# Shaping a nanobody against the helices of ZapA

The target is the bacterial cell division protein ZapA from Erythrobacteraceae, or possibly one domain of it. The site is almost entirely helical, with a hydrophobic surface bordered by acidic and basic side chains.

Target sequence: MAGKAAPEIYRHSTDVQILCTRARSLARAIDTAADEALGEESPELRRRALSLIVDFASMIEREAEDAIAKAERIEILSRAIKPVAEEEQ

The binder is a 124-residue nanobody that starts as: QVQLQESGGGLVQAGGSLRLSCTVSGRIFSADILGWFRQAAGKGREFVAAMIWGVDLTYHTDSVKGRFTISKDSAKNTMYLQMNSLKPEDTAVYYCAHILGFFGGPWREEDINWGQGTQVTVSS

This is the structural model for those sequences.
Amino acid sequence: MAGKAAPEIYRHSTDVQILCTRARSLARAIDTAADEALGEESPELRRRALSLIVDFASMIEREAEDAIAKAERIEILSRAIKPVAEEEQ
Amino acid sequence: QVQLQESGGGLVQAGGSLRLSCTVSGRIFSADILGWFRQAAGKGREFVAAMIWGVDLTYHTDSVKGRFTISKDSAKNTMYLQMNSLKPEDTAVYYCAHILGFFGGPWREEDINWGQGTQVTVSS
């Protein structure tokens, strides 16, 4: 049990970092799409830029949920490494 | 609406390299999503890689990670797919795509503007 926890914690921690970095890039993509929509006179092209904002926001939500799940898994695995014995002495 | 023209396909030996190009014409937003799909004989089209045009964000399907790299030259309005360590399983028609819907979830063909395709054949 404990022998498998450290590699899995490392993998989940790396995944959280990757997911958060990607979410930050998607937030930048939203800013870019908003600027493009605000500057666009064509209704069709403006609608395309606004649709991208909706897509990117949905992707951020999914990636954040994924990162939360991995962080919860790290918490569980961390307890397997340091069991209740520390509290009991 | 953007127009897409692929080039650079051909015959290559296993382990070899090939770079595909996609020239994009028409209005491209920095937030637009562009990518590559492929279709092996008798199979459906499958996602290979995508990028957001003006943001440093790319996605690759697991089977090509570490071997294929998507990139662009903004001055030439050209997207590239660098394919290294090619395997016979990579043999397919490769399509440049302007993706109008989600590419991280289930994609629908009606949400994609397709190029004409370029054949890549990897011999053993």
């Amino acid at each position: 049990m404990a022998g498998k926890a450290a590699p899995e914690i490392y993998r989940h921690s790396t995944d959280v970092q990757i997911l958060c970095t990607r979410a930050r890039s998607l937030a930048r993509a939203i800013d870019t799409a908003a600027d493009e929509a605000l500057g666009e006179e064509s209704p069709e092209l403006r609608r395309r830029a606004l649709s991208l904002i909706v897509d990117f926001a949905s992707m951020i939500e999914r990636e954040a949920e994924d990162a939360i799940a991995k962080a919860e898994r790290i918490e569980i695995l961390s307890r397997a490494i340091k069991p209740v014995a520390e509290e009991e002495q | 609406q953007v127009q897409l023209q692929e080039s650079g396909g051909g015959l290559v030996q296993a382990g070899g390299s090939l770079r595909l190009s996609c020239t994009v014409s028409g209005r491209i937003f920095s937030a637009d999503i562009l990518g590559w799909f492929r279709q092996a004989a008798g199979k459906g089209r499958e996602f290979v890689a995508a990028m957001i045009w003006g943001v440093d964000l790319t996605y690759h399907t697991d089977s090509v990670k570490g071997r294929f790299t998507i990139s662009k030259d903004s001055a030439k309005n050209t997207m590239y797919l660098q394919m290294n360590s090619l395997k016979p399983e990579d043999t397919a028609v490769y399509y440049c795509a302007h993706i109008l819907g989600f590419f991280g979830g289930p994609w629908r063909e009606e949400d994609i503007n397709w190029g004409q395709g370029t054949q890549v054949t990897v011999s053993s």

Residues are numbered sequentially along each chain, not by an antibody scheme. All structures and binding effects here are predictions rather than measurements, and they may be mistaken.

At the outset, the nanobody's CDR1 lays Phe29 against target Glu36, Leu45, Arg48 and Ala49, and Ile33 against Leu52 and Phe56. Binder Arg27 and Asp32 form salt bridges with target Glu40 and Arg48, respectively. CDR2 covers the target helix from Arg22 to Ala29, while CDR3 reaches target Arg48 and Met59. Every mutation is in the binder, and each mutant is compared with the baseline, the best design up to that point.

## 1. Asp32Tyr

Asp32Tyr in CDR1 gives a poorer predicted binder. The aspartate pairs with target Arg48, whereas the neutral tyrosine only grazes Leu45, Arg48 and Leu52. Binder Arg27 also loses its backbone hydrogen bond to Arg48, and Phe29 loses touch with the same arginine. New contacts from binder Phe29, Ser30 and Leu100 apparently cannot make up for the salt bridge and the arrangement around it.

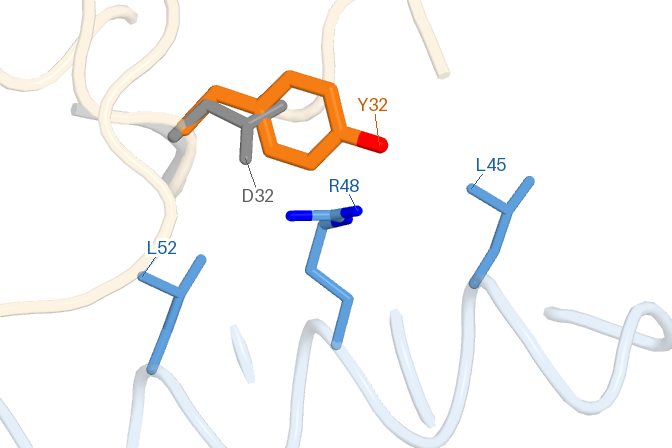
Asp32Tyr beside target Leu45, Arg48 and Leu52, with the old side chain in gray, the new one in orange and target residues in blue. Dashes in these pictures mark polar contacts in a single prediction; only those that persist from model to model count as bonds in the text.

## 2. Phe29Arg

With Phe29Arg, the design ranks far worse. The CDR1 phenylalanine rests among target Glu36, Leu45, Arg48 and Ala49, while the mutant cannot be placed reliably on the target. Probably this patch needs a nonpolar ring, and a positive charge beside Arg48 is unwelcome even with Glu36 nearby.

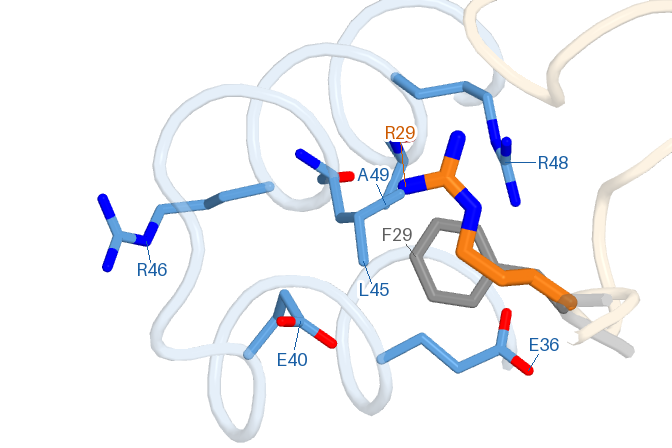
Phe29Arg, laid onto the earlier design's pose, with target Glu36, Leu45, Arg48 and Ala49.

## 3. Ser30His/Phe103Gly

The modelled interaction gets stronger with Ser30His/Phe103Gly. In CDR1, histidine keeps the backbone hydrogen bond that serine makes to target Glu36. In CDR3, position 103 gives up the ring's contact with target Met59 and gains a backbone hydrogen bond to Asp55. Glycine's flexibility may let the main chain approach that carboxylate, although the gain cannot be assigned to either mutation alone. Both enter the baseline.

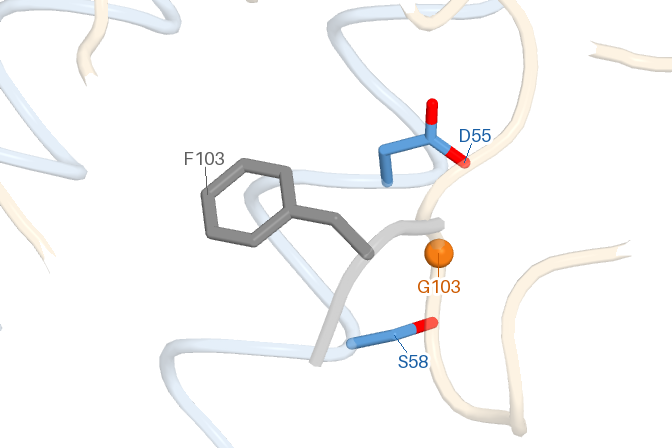
Phe103Gly near target Asp55 and Ser58, with the old binder laid onto the new pose.

## 4. Phe102Tyr/Gly103Lys

Phe102Tyr/Gly103Lys is a much poorer predicted binder. In the baseline, both CDR3 residues hydrogen-bond to target Asp55 through their backbones, but the mutant has no trustworthy placement. Lysine might seem a natural partner for aspartate, yet its long side chain could disturb a loop that binds through its main chain. The tyrosine may equally contribute.

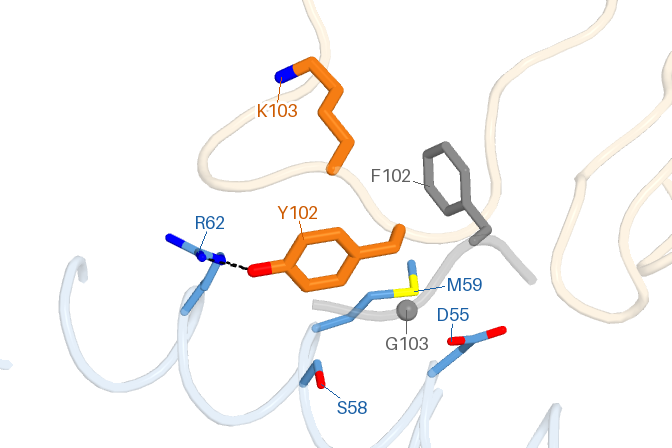
Phe102Tyr/Gly103Lys with target Asp55, Ser58, Met59 and Arg62.

## 5. Phe29Arg

Phe29Arg, now on the baseline carrying His30 and Gly103, again ranks far worse. The ring's contacts with target Glu36, Leu45, Arg48 and Ala49 are removed, and once more no dependable binding arrangement emerges. The same result in both backgrounds suggests that Phe29 is an anchor.

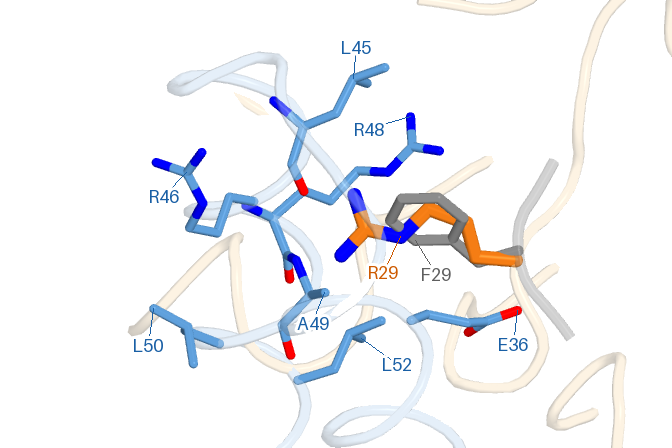
Phe29Arg, superimposed on the earlier design's pose, among target Glu36, Leu45, Arg48, Ala49 and Leu52.

## 6. Ile99Phe

Ile99Phe leaves the ranking about where it is. This CDR3 isoleucine only brushes target Leu52, while phenylalanine lies against both Leu52 and Asp55. There is evidently room for a ring, but any benefit from covering the leucine may be offset by putting nonpolar surface against a carboxylate. The baseline keeps Ile99.

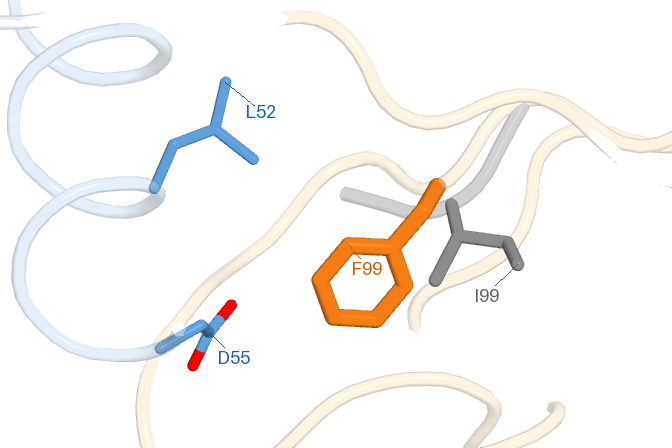
Ile99Phe next to target Leu52 and Asp55.

## 7. Tyr59Trp

Tyr59Trp in CDR2 makes a better predicted binder. Tyrosine touches target Arg22 and Met59, whereas tryptophan retains only the methionine. The broad indole may suit that flexible, sulfur-containing side chain better, though the contacts alone do not explain the gain. Trp59 is carried forward.

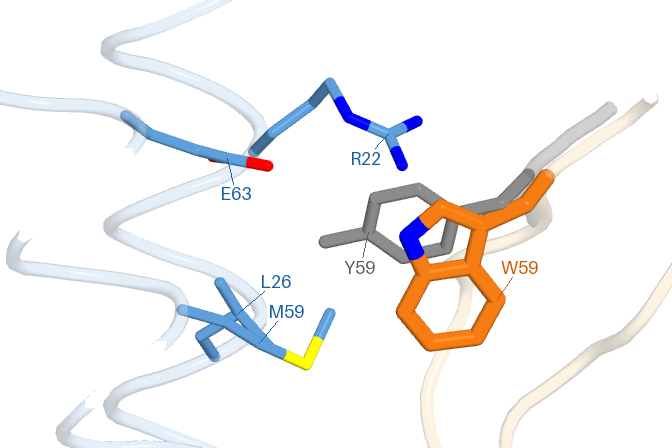
Tyr59Trp with target Arg22, Leu26, Met59 and Glu63.

## 8. Leu100Phe

After Leu100Phe, the modelled interaction is essentially unchanged. The CDR3 leucine skims target Arg48, Ser51 and Leu52, and the ring settles against Arg48. Binder Ala31 gains contact with target Phe56, and Trp59 with Leu26, while a backbone hydrogen bond to Asp55 shifts from Gly103 to Gly101. This looks like a rearrangement without net benefit, and Leu100 stays.

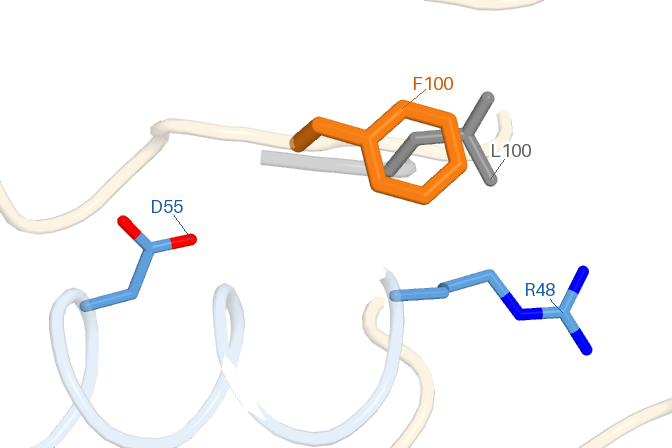
Leu100Phe alongside target Arg48 and Asp55.

## 9. Phe102Arg

The design ranks better with Phe102Arg. The CDR3 phenylalanine lies against target Asp55 and Met59 and bonds to Asp55 through its backbone. Arginine keeps that bond and sheds the ring's contacts, while binder Trp107 now meets Met59. A positive charge near the aspartate could help, but no salt bridge appears, so the benefit may instead come from making way for Trp107. Arg102 joins the baseline.

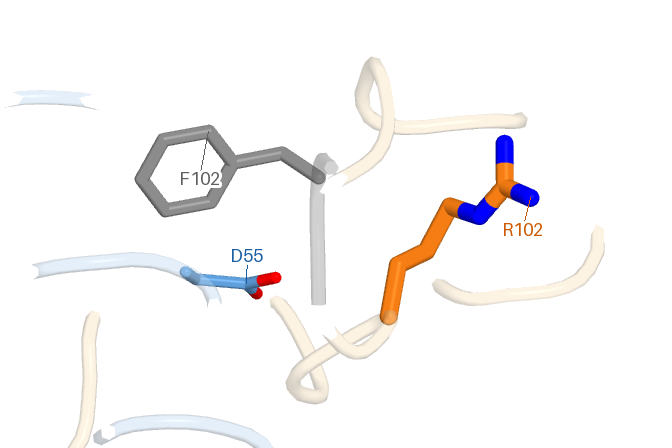
Phe102Arg near target Asp55, with the old binder laid onto the new pose.

## 10. Gly103Pro

Gly103Pro makes the modelled interaction much weaker. Glycine's backbone hydrogen bond to target Asp55 gives way to a nonpolar contact with Val54, and neighbouring binder Gly104 loses its bond to Asp55 too. Proline has no amide hydrogen to donate and restricts the main chain, so it probably both removes a donor and bends this part of CDR3 out of register.

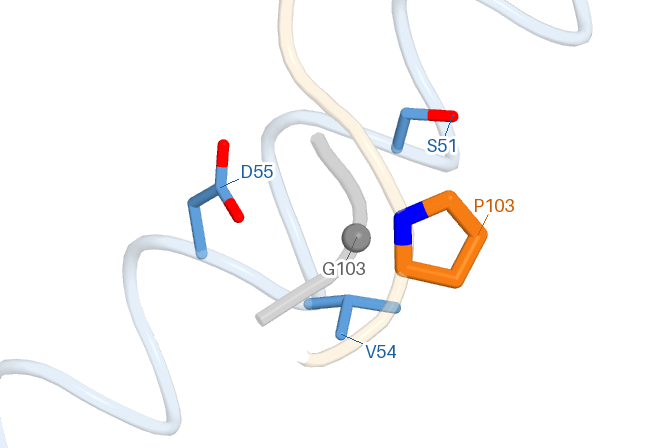
Gly103Pro with target Ser51, Val54 and Asp55.

## 11. His98Asp

His98Asp, at the base of CDR3, ranks worse. Histidine lies against target Arg48, and aspartate turns that contact into a salt bridge, but binder Phe29 loses its contact with target Ala49. Since Asp32 already pairs with Arg48 in the baseline, another carboxylate may add little while unsettling the neighbouring anchor.

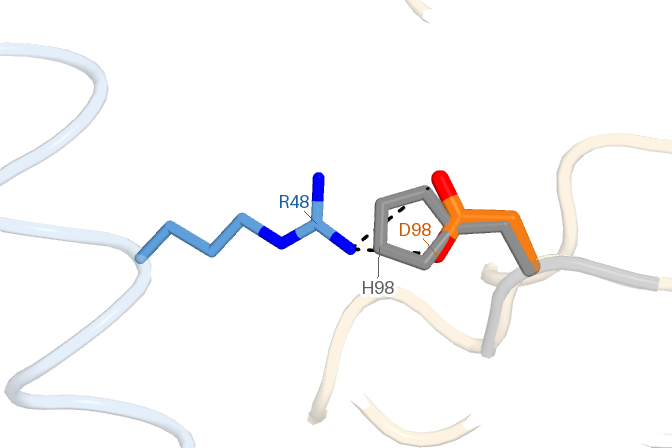
His98Asp beside target Arg48.

## 12. Ile28Val/Gly101Ser

Ile28Val/Gly101Ser is about as good a predicted binder as the baseline. In CDR1, Ile28 has no persistent target contact, and valine only grazes Arg48. In CDR3, Gly101 lightly touches target Ser51, Leu52 and Asp55, whereas serine sits against Ser51 and Leu52 and hydrogen-bonds to the Ser51 backbone. Binder Arg102 and Gly103 meanwhile lose their backbone bonds to Asp55. Gains and losses seem to cancel, and neither mutation is kept.

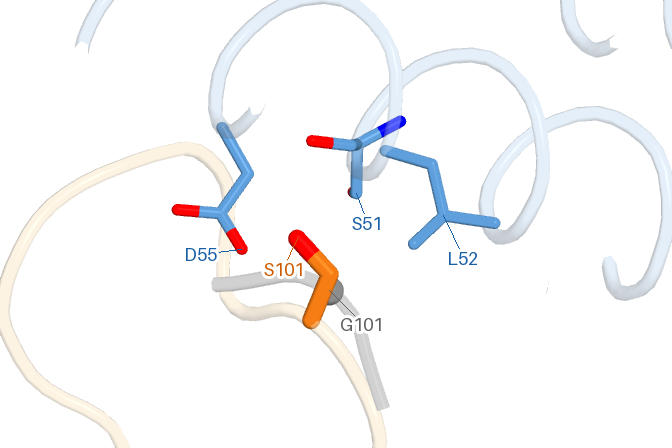
Gly101Ser with target Ser51, Leu52 and Asp55.

## 13. Ala31Thr

Ala31Thr in CDR1 yields a far poorer predicted binder. Alanine fits against target Thr32 and Ala33, with its backbone bonded to Glu36. Threonine keeps those neighbours, reaches Ala29 and Phe56, and hydrogen-bonds to Glu36, but the backbone bond is gone and binder Val55 parts from target Ser25. The contacts do not fully explain so large a drop. Perhaps the branched side chain wedges the nanobody away from a helix that a methyl group lets it approach closely.

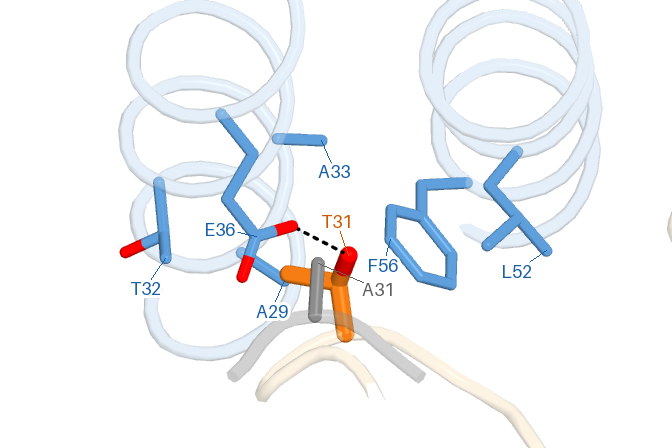
Ala31Thr among target Ala29, Thr32, Ala33, Glu36 and Phe56.

## 14. Ile52Trp/Trp59Ala

The CDR2 pair Ile52Trp/Trp59Ala ranks far worse. In the baseline, Ile52 contacts target Phe56 and Trp59 contacts Met59, while the mutant's position on the target is too uncertain to interpret. Tryptophan could overfill the space beside Phe56, and alanine could leave Met59 poorly covered. Either or both may be responsible.

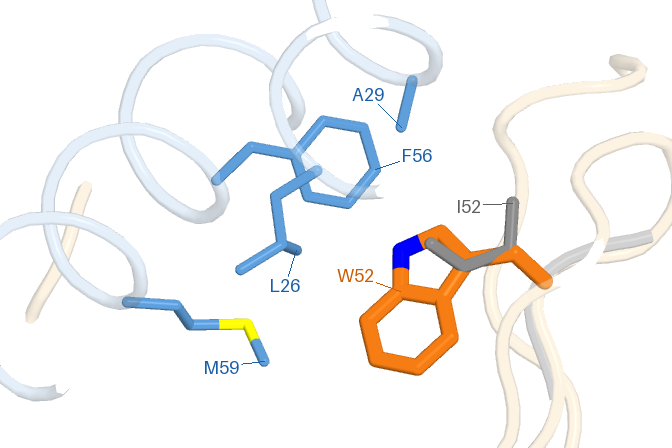
Ile52Trp with target Leu26, Ala29, Phe56 and Met59.

## 15. His98Arg

With His98Arg, the modelled interaction gets weaker. Replacing the histidine puts a positive charge close to target Arg48, and binder Phe29 again loses target Ala49. Repulsion is plausible, but aspartate also ranks worse and costs the same contact. Together, the results suggest that the shape of a largely neutral histidine suits this spot better than either charge.

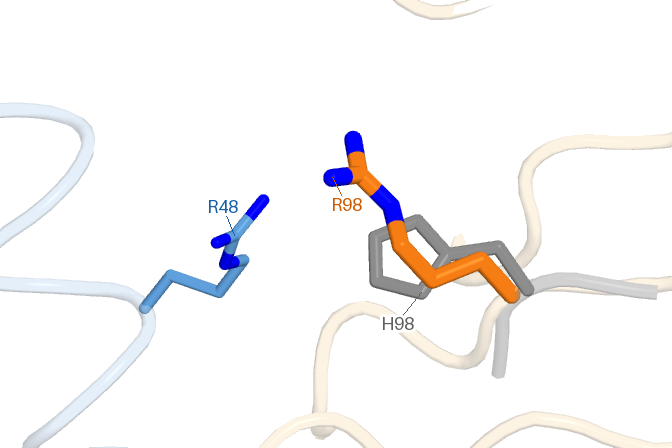
His98Arg next to target Arg48.

## 16. Gly101Tyr

Gly101Tyr produces a poorer predicted binder. Where glycine only brushes target Ser51, Leu52 and Asp55, tyrosine lies across Asp55 and Met59. Binder Arg102 loses its backbone bond to Asp55, and Trp107 loses Met59. The serine-containing mutant gives up that same Arg102 bond without an overall cost, so the likelier problem is the ring's bulk displacing Trp107.

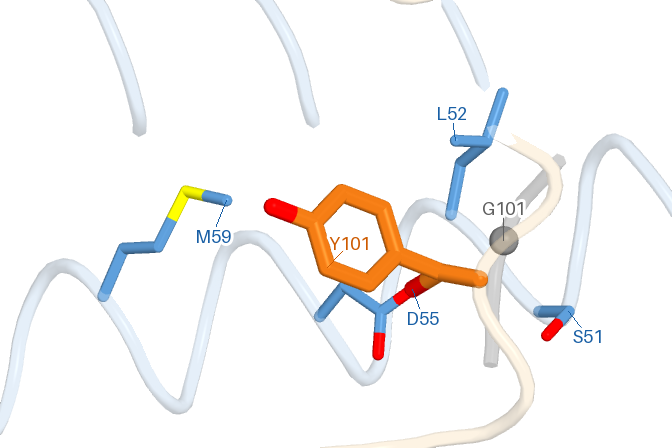
Gly101Tyr with target Ser51, Leu52, Asp55 and Met59.

## 17. Asp32Asn/Val55Ala

The design ranks worse with Asp32Asn/Val55Ala. Asparagine has nearly the shape of aspartate but no charge, and the CDR1 salt bridge to target Arg48 gives way to a faint touch on Leu52. In CDR2, alanine fails to maintain valine's contacts with target Ser25 and Ala29. Binder Phe29 also loses target Ala49. The effects cannot be separated, though the result agrees with Asp32Tyr in favoring a charge at position 32.

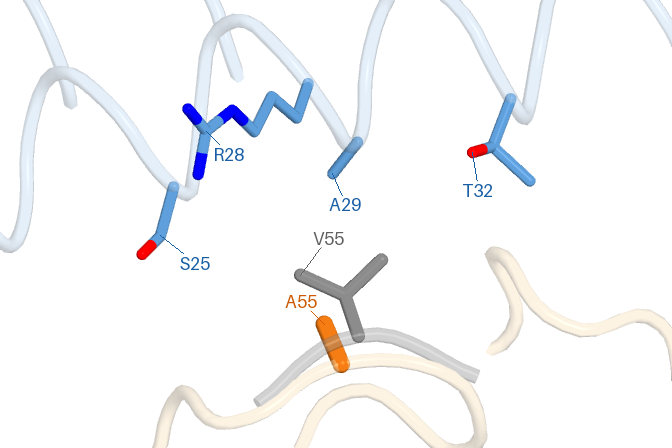
Val55Ala facing target Ser25, Arg28, Ala29 and Thr32.

## The resulting design

The best design carries Ser30His/Tyr59Trp/Phe102Arg/Phe103Gly. It ranks far better than the starting nanobody, and its interface is predicted with confidence. In this model, binder His30 also hydrogen-bonds to target Glu36 through its side chain.

Final sequence: QVQLQESGGGLVQAGGSLRLSCTVSGRIFHADILGWFRQAAGKGREFVAAMIWGVDLTWHTDSVKGRFTISKDSAKNTMYLQMNSLKPEDTAVYYCAHILGRGGGPWREEDINWGQGTQVTVSS

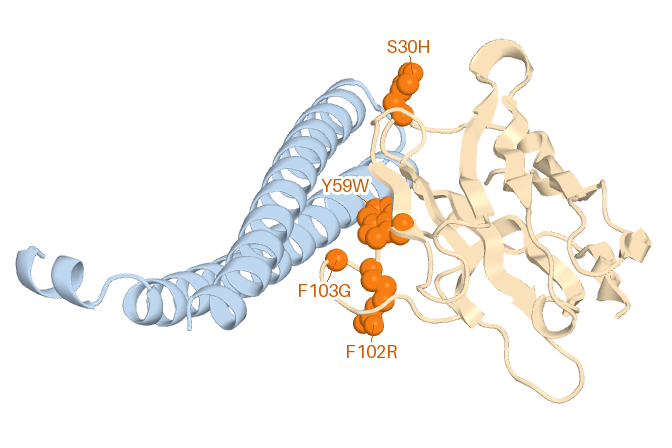
The whole final complex, with the target in pale blue, the binder in pale orange and the side chains that differ from the start as orange spheres.

## What ZapA wants from a binder

In CDR1, the predictions favor an aromatic anchor at position 29, a small alanine at 31 and a carboxylate at 32 to pair with target Arg48. Histidine at 98 complements that arginine better than aspartate or arginine does. Binder Arg27 meets target Glu40 and Ile33 covers Leu52 and Phe56, although neither is varied here.

In CDR2, the favored surface is hydrophobic, with tryptophan at 59 against target Met59. Binder Ile52, Val55 and Leu57 supply aliphatic contacts, but their individual contributions are not isolated.

In CDR3, the models favor a flexible Arg102, Gly103 and Gly104 stretch that presents its backbone to target Asp55, with room left for Trp107 on Met59. Positions 99 and 100 accept phenylalanine without clear benefit.

The predictions argue against arginine at 29, threonine at 31, neutralizing 32, a bulky ring at 101 and proline at 103. On this target, an added contact or salt bridge offers little predicted benefit when it disturbs the fit of the residues around it.